# Mutating a nanobody against a macro domain-containing protein

The target, a macro domain-containing protein: MNIDIIVGDITALDVDAIVNAANSTLLGGGGVDGAIHRAAGPRLMEACLAIPELSPGVRCPTGEARITAGFDLKARYIIHTVGPIWLGGQSGEPEQLASCYRQSLALATEYDLASIAFPAISCGVYGYPPHRAARVAVRTLLDAPEGGPSVVRVCCFSEDMAATWREALSGAR

The starting nanobody: DVQLQASGGGSVQAGGSLRLSCVASQNISDAYSLGWYRQVPGSQRERVALIRDDSIIYAGSVEGRFTISRDNAKNSIYLQMNNLKPEDSAVYYCRAIFDGIYWGQGTQVTVSS

Here is the predicted structure of the unmutated complex.
Amino acid sequence: MNIDIIVGDITALDVDAIVNAANSTLLGGGGVDGAIHRAAGPRLMEACLAIPELSPGVRCPTGEARITAGFDLKARYIIHTVGPIWLGGQSGEPEQLASCYRQSLALATEYDLASIAFPAISCGVYGYPPHRAARVAVRTLLDAPEGGPSVVRVCCFSEDMAATWREALSGAR
Amino acid sequence: DVQLQASGGGSVQAGGSLRLSCVASQNISDAYSLGWYRQVPGSQRERVALIRDDSIIYAGSVEGRFTISRDNAKNSIYLQMNNLKPEDSAVYYCRAIFDGIYWGQGTQVTVSS
């Protein structure tokens, strides 16, 4: 597994899948979720509506992932995952965040994907402290089973976020 | 709904050859990935060979002995298995990935010494 930390627009990446930091409805939102929906086009909403609800309003519980086509994106697929809202770290948030990365990689392996790009899951309005989130993410990626994507990117929206993630990656190797 | 029909399994002595076939109900030229997997009872399915875009990938244990191919006109995927060994005995499954993942029914391959 080759892990790269980049700064850029995740919706423009030419990878097999991009990961969407979604909410549990999977019907769009702000931030990267909104950008992905705009870039992928309206068929993405149709695909998300077709994903079964587990309970009213919940298509994907926190810590889980679901896959759709990429539609108008360069990426062939979108993996939608729901990160935890940060409540101080004692409500299972580290385990839920690790599960996002683990389940996204499991879907990528199931679909024979060679490359995947992650956003900084939960580090936007969900408020997960970046250093803590980066540590969880990097440990989960490095511990991933063999047979998954050989190319893994973490796509950050700022150089400050990228520096945080590069530091975590260096410290975990 | 995509259907895959695998065939060509059977019993063969070590060193022999078999050719597996898989016919799809949907145009395979539209597939992102086409492949063959095998499973021994009590184990996970393992990837044997796949075609993904312009690339062909083989498991190390079969490289040089097995050849995956496709015939878009016949809507078919093939696995030519040469120099078969007893450890190649398994149920073989074809798989195609379009918007989702579709599996064929298994075909048994048994290699005796």
């Amino acid at each position: 597994m080759n892990i790269d930390i980049i700064v850029g627009d995740i919706t423009a990446l030419d990878v097999d899948a991009i990961v969407n930091a979604a909410n549990s409805t999977l019907l769009g939102g702000g931030g990267v979720d909104g950008a992905i929906h705009r870039a992928a086009g309206p068929r993405l909403m149709e695909a998300c509506l077709a994903i079964p609800e587990l309970s009213p309003g919940v298509r994907c519980p926190t810590g889980e992932a679901r896959i759709t086509a990429g539609f108008d994106l360069k990426a062939r697929y979108i993996i939608h995952t729901v990160g935890p809202i940060w409540l101080g770290g004692q409500s299972g948030e580290p385990e839920q965040l690790a599960s996002c990365y683990r389940q996204s990689l499991a879907l990528a392996t199931e679909y024979d994907l060679a490359s995947i790009a992650f956003p900084a899951i939960s580090c936007g309005v969900y408020g997960y402290p970046p250093h803590r989130a980066a540590r969880v993410a990097v440990r989960t990626l490095l511990d991933a089973p063999e047979g998954g994507p050989s190319v893994v990117r973490v796509c950050c929206f700022s150089e400050d976020m990228a520096a945080t993630w590069r530091e975590a990656l260096s410290g975990a190797r | 709904d995509v259907q895959l029909q695998a065939s060509g399994g059977g019993s063969v002595q070590a060193g022999g050859s078999l050719r597996l076939s898989c016919v799809a109900s949907q145009n395979i030229s539209d597939a992102y990935s086409l492949g063959w997997y095998r499973q021994v009872p009590g184990s996970q399915r393992e990837r044997v060979a796949l075609i993904r875009d312009d690339s062909i990938i083989y498991a190390g244990s079969v490289e040089g002995r097995f050849t995956i191919s496709r015939d878009n006109a016949k809507n078919s995927i093939y696995l030519q298995m040469n120099n078969l060994k007893p450890e190649d005995s398994a149920v073989y499954y074809c798989r195609a990935i379009f918007d989702g993942i579709y599996w064929g029914q298994g075909t048994q391959v048994t290699v005796s010494s």

The site on the target combines helix residues E110 and Y111, strand residues A69 and Y77, and loop residues D16, R76, D112, L113 and A114, so charged groups lie among aromatic and aliphatic ones. Numbering runs sequentially along each chain and follows no antibody scheme.

All structures here are computed, and each change in binding reflects how a structure predictor rates the mutant's interface, with nothing measured. Each mutant is made from the working design, the best sequence so far, and compared with it.

## R52N

R52N, in CDR2, makes the modelled interaction much weaker. The arginine hydrogen-bonds to the backbone of target D112 and rests against A114, whereas the mutant cannot be placed with confidence. Asparagine is probably too short to reach either partner.

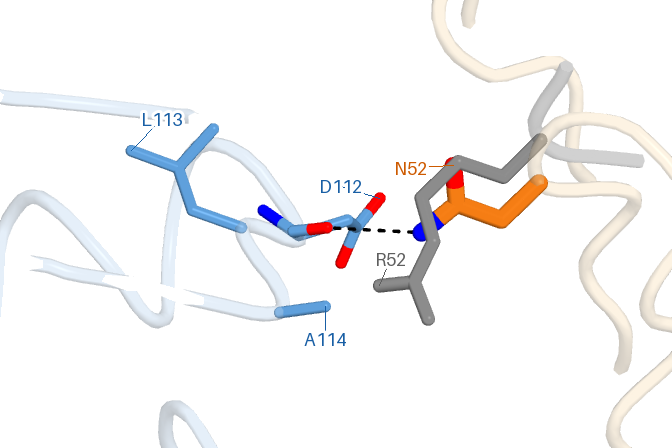
R52N near target D112, L113 and A114, with the old side chain gray, the new one orange and target residues blue. Throughout, dashed lines are the polar contacts of just the one model drawn; the discussion ignores those that don't recur across predictions.

## I97H and F98W

With I97H and F98W in CDR3, predicted affinity falls. I97 lies against target Y111, and F98 makes a backbone hydrogen bond to target Y77. Both replacements add bulk, but the mutant's position is uncertain and neither can be singled out.

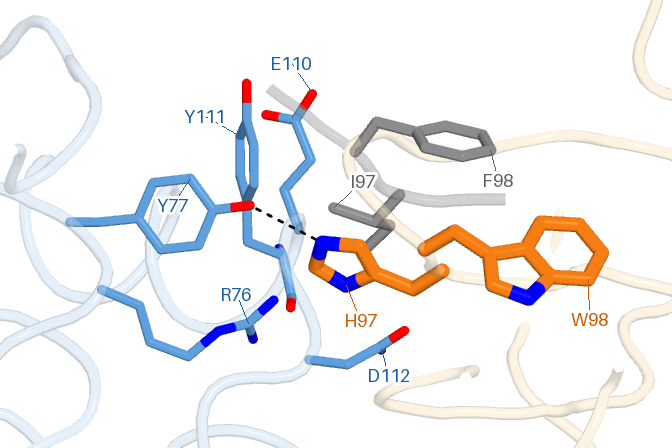
I97H and F98W with target R76, Y77 and Y111.

## I97L

I97L comes out behind in the prediction, with no reliable binding geometry. Leucine matches isoleucine in size and hydrophobicity but branches one carbon further out, so the contact with target Y111 seems sensitive to shape.

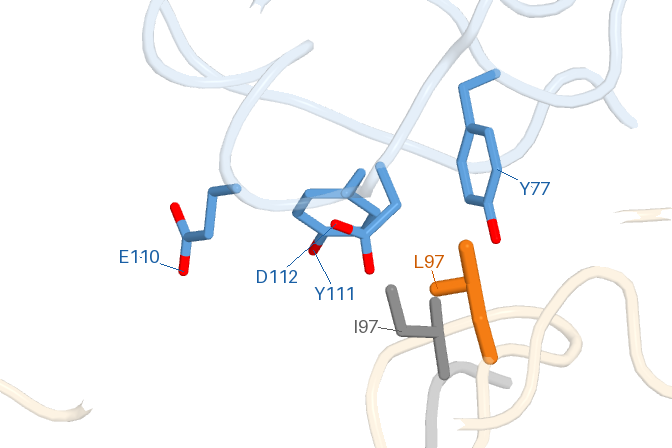
I97L beside target Y77, E110, Y111 and D112.

## D53E and I97Y

Pairing D53E in CDR2 with I97Y lowers predicted affinity sharply. One mutation lengthens the acid that forms a salt bridge with target R76, and the other puts a large ring where isoleucine meets target Y111. Either could spoil the fit, and the model offers no dependable complex to inspect.

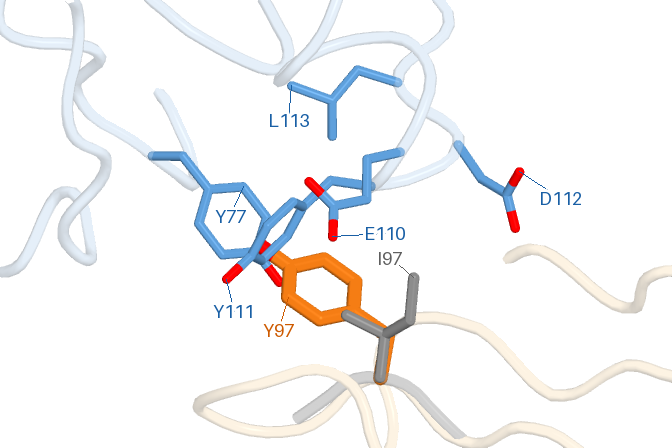
I97Y overlaid on the working design's pose, near target Y77, Y111 and D112.

## R52Y and I101G

R52Y together with I101G leaves the modelled interaction far weaker and the docking unresolved. The nanobody gives up the arginine that reaches target D112 and A114, along with the CDR3 side chain covering target E110 and Y111. Both losses may contribute.

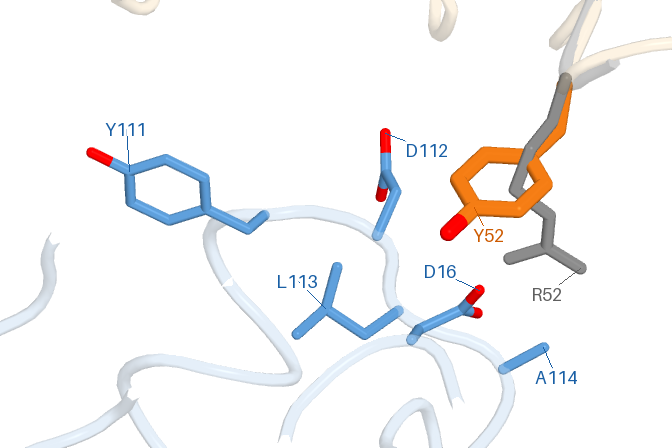
R52Y superposed on the working design's pose, near target D16, D112 and A114.

## I97N

Predicted affinity drops with I97N. A polar amide is presumably a poor substitute for hydrocarbon against target Y111, although the mutant's own contacts are too uncertain to read.

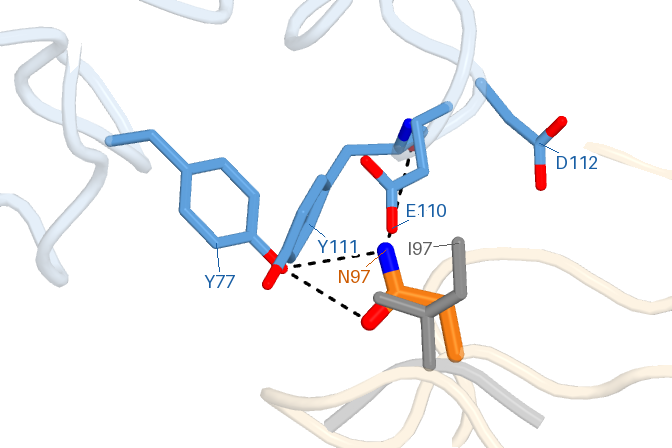
I97N with target Y77, E110, Y111 and D112.

## D30E

D30E, in CDR1, leaves predicted affinity essentially unchanged. Neither acid makes a lasting contact with the target, so the extra methylene has little to act on. The starting sequence remains the working design.

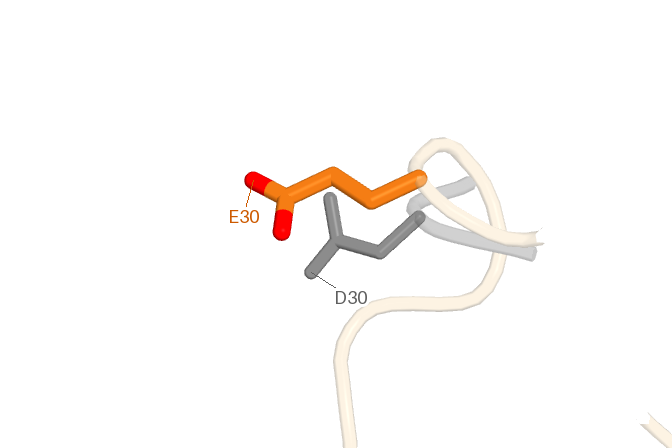
D30E, with no target residue close enough to draw.

## R95E

The modelled interaction gets much weaker with R95E. This CDR3 arginine hydrogen-bonds to the backbone of target E110 and forms a salt bridge with D112. Reversing its charge probably sets acid against acid, and the model finds no convincing placement.

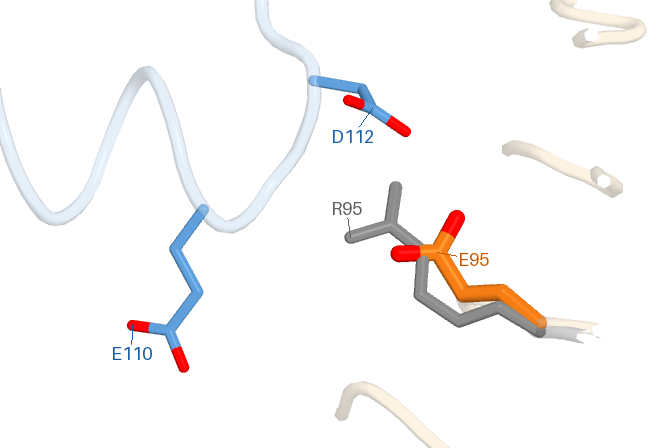
R95E laid onto the working design's pose, beside target E110 and D112.

## Y32F

Y32F, in CDR1, makes the modelled interaction much stronger. Tyrosine hydrogen-bonds to target D16 while its ring sits against R76, Y77 and L113. Phenylalanine keeps those ring contacts and now simply rests against D16. The salt bridge from nanobody D53 to target R76 also disappears.

The lost polar contacts do not themselves explain the gain. Perhaps the hydroxyl costs more to bury than its bond repays, or keeps the ring from seating well. Y32F enters the working design.

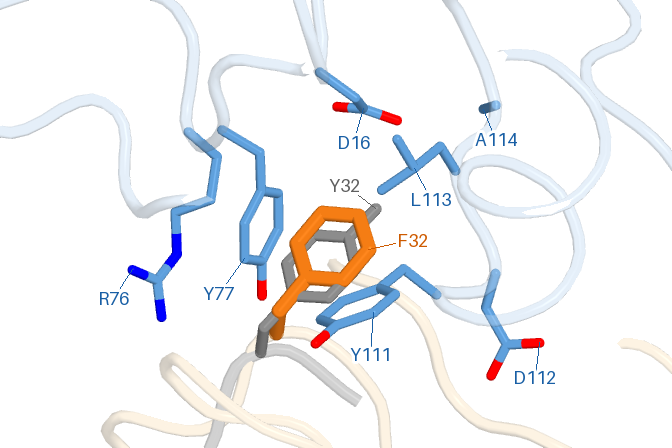
Y32F among target D16, R76, Y77 and L113.

## F32V

F32V comes out far behind in the prediction. Valine still touches target R76 but loses D16, Y77 and L113, apparently being too small to span the surface the ring covers.

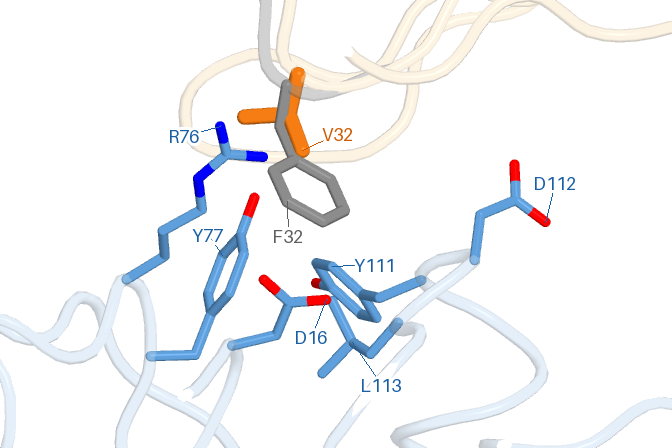
F32V with target D16, R76, Y77 and L113.

## R95N and I97N

Combining R95N and I97N sends predicted affinity steeply down, and no trustworthy complex emerges. The pair removes the arginine bonded to target E110 and D112, and the isoleucine that now contacts both Y111 and D112. Short neutral amides are unlikely to replace either the charge or the packing.

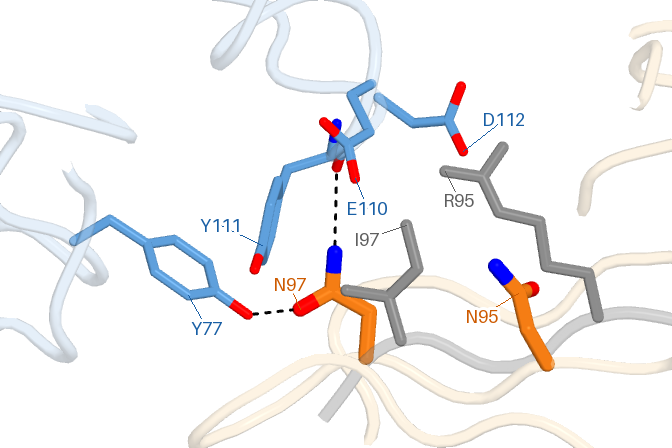
R95N and I97N near target E110, Y111 and D112.

## F98Y and G100D

With F98Y and G100D in CDR3, predicted affinity rises. Residue 98 keeps its backbone hydrogen bond to target Y77, and residue 100 only grazes target Y111 before and after. These contacts reveal neither the reason nor which mutation matters. Both are carried forward alongside Y32F.

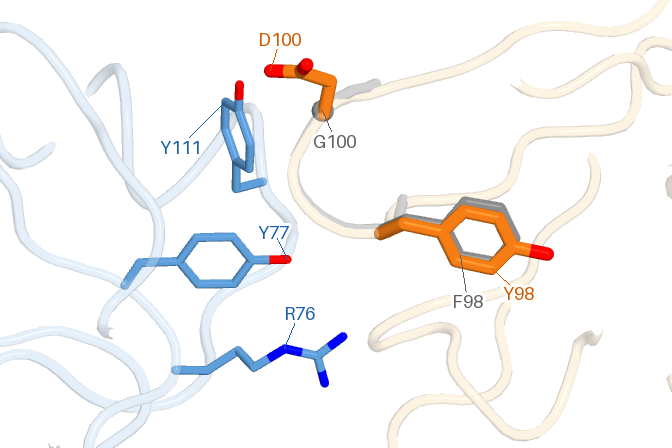
F98Y and G100D beside target R76, Y77 and Y111.

## Y98W and I101V

Y98W plus I101V weakens the modelled interaction greatly. The backbone bond to target Y77 survives, but V101 reaches only target Y111 and loses E110. Nanobody S33 also loses its contact with target D112. A shorter residue 101 could be responsible, as could the bulk of tryptophan.

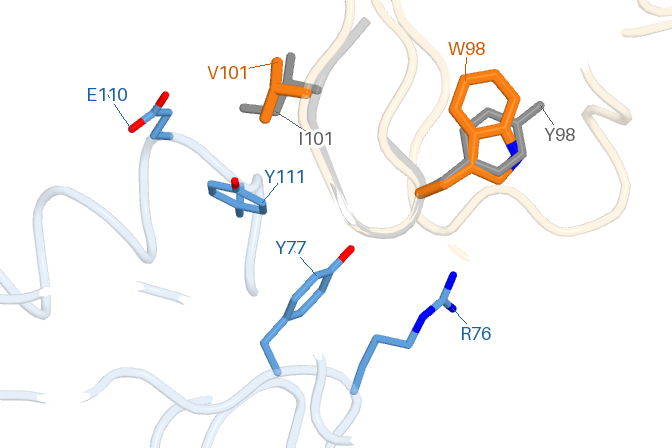
Y98W and I101V with target R76, Y77, E110 and Y111.

## F32N and D100V

The mutant carrying F32N and D100V comes out behind in the prediction. N32 trades the ring's broad packing for a hydrogen bond to target Y77, and nanobody D53 regains its salt bridge with target R76. V100, like the aspartate, only brushes target Y111. The new polar contacts may partly offset the missing ring, though D100V complicates that reading.

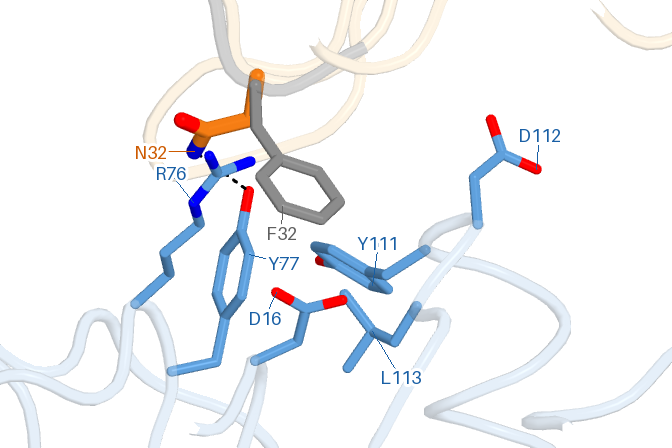
F32N among target D16, R76, Y77 and L113.

## D53G and I97V

Pairing D53G with I97V raises predicted affinity sharply. In the working design, D53 sits near another acid, target D16, while glycine makes no persistent contact. V97 stays against target Y111 and no longer touches D112.

Relief of charge repulsion is a plausible cause. So is a better fit for valine, which keeps isoleucine's beta branch with less bulk. Neither mutation is tested alone, and both join the working design.

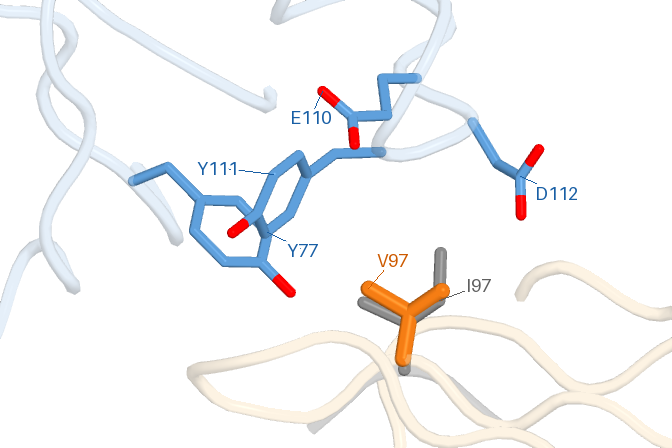
I97V near target Y77, E110, Y111 and D112.

## F32L

F32L makes the modelled interaction far weaker. Leucine holds on to target R76 and L113 but loses D16 and Y77. Elsewhere, nanobody D99 loses a salt bridge with target R76, while nanobody D100 gains a hydrogen bond to target Y111. Hydrophobicity alone seems insufficient here without the breadth of a flat ring.

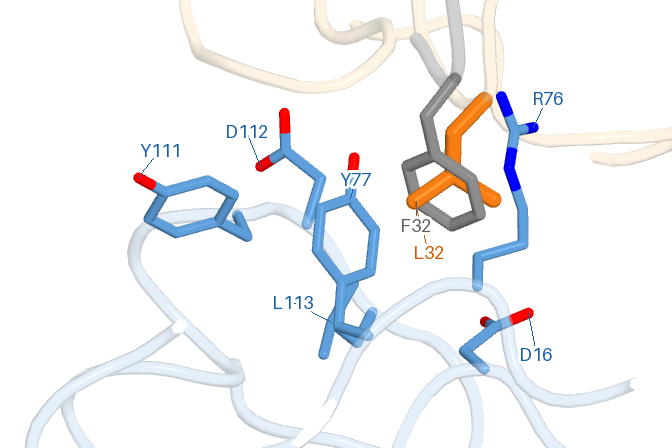
F32L beside target D16, R76, Y77 and L113.

## I101L

Predicted affinity falls with I101L. Both isomers lie against target E110 and Y111, so the contacts give no clear explanation. The shifted branch may fit less closely.

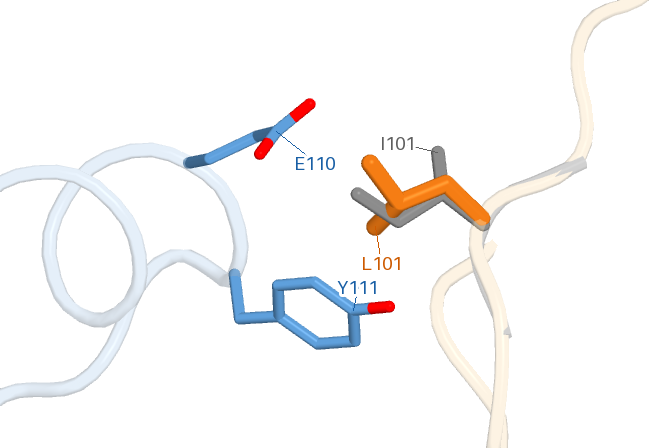
I101L with target E110 and Y111.

## Y98F and I101F

Y98F with I101F finishes far behind in the prediction. The backbone bond to target Y77 persists, as does the packing against E110 and Y111, leaving the cause unclear. The ring at 101 may be too bulky, or the hydroxyl at 98 may matter.

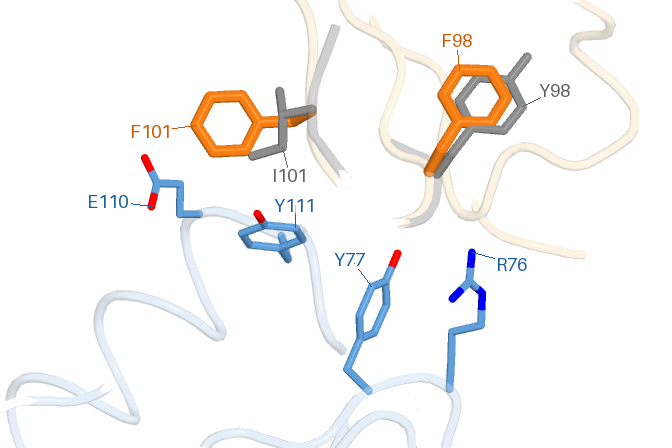
Y98F and I101F near target R76, Y77, E110 and Y111.

## The design with Y32F, D53G, I97V, F98Y and G100D

The best design carries these five mutations. It comes out far ahead of the start in the prediction, and its interface is modelled with confidence.

Its sequence: DVQLQASGGGSVQAGGSLRLSCVASQNISDAFSLGWYRQVPGSQRERVALIRGDSIIYAGSVEGRFTISRDNAKNSIYLQMNNLKPEDSAVYYCRAVYDDIYWGQGTQVTVSS

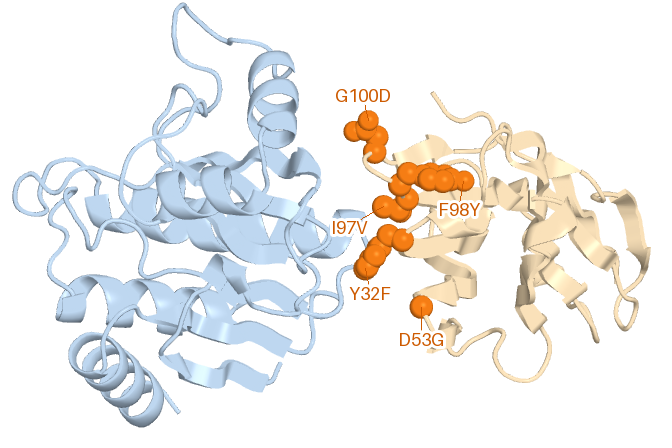
The final complex, with the target pale blue, the nanobody pale orange and side chains that differ from the start as orange spheres.

## What this target wants

The predictions favor positive charge and hydrogen-bond donors around target D112. Nanobody R47, from the framework, and R95 form salt bridges with it, R52 bonds to its backbone, S33 adds a hydrogen bond and L50 packs alongside. Every mutant that replaces R52 or R95 falls far behind in the prediction.

At nanobody position 32, they favor phenylalanine, spanning target D16, R76, Y77 and L113. Against target Y111, they favor beta-branched hydrophobic side chains: valine or isoleucine at 97, and isoleucine at 101, which also reaches target E110. Nanobody Y98 supplies a backbone bond to target Y77, and nanobody D99 pairs with target R76. Y98 with D100, and G53 with V97, are supported only as pairs.

The predictions argue against an acid at 95, a hydroxyl or the loss of the ring at 32, and leucine or asparagine at 97. Even leucine is disfavored at 101. More tentatively, since the evidence comes from double mutants, they discourage rings at 97 or 101, a smaller residue at 101, tryptophan at 98 and an acid at 53 close to target D16.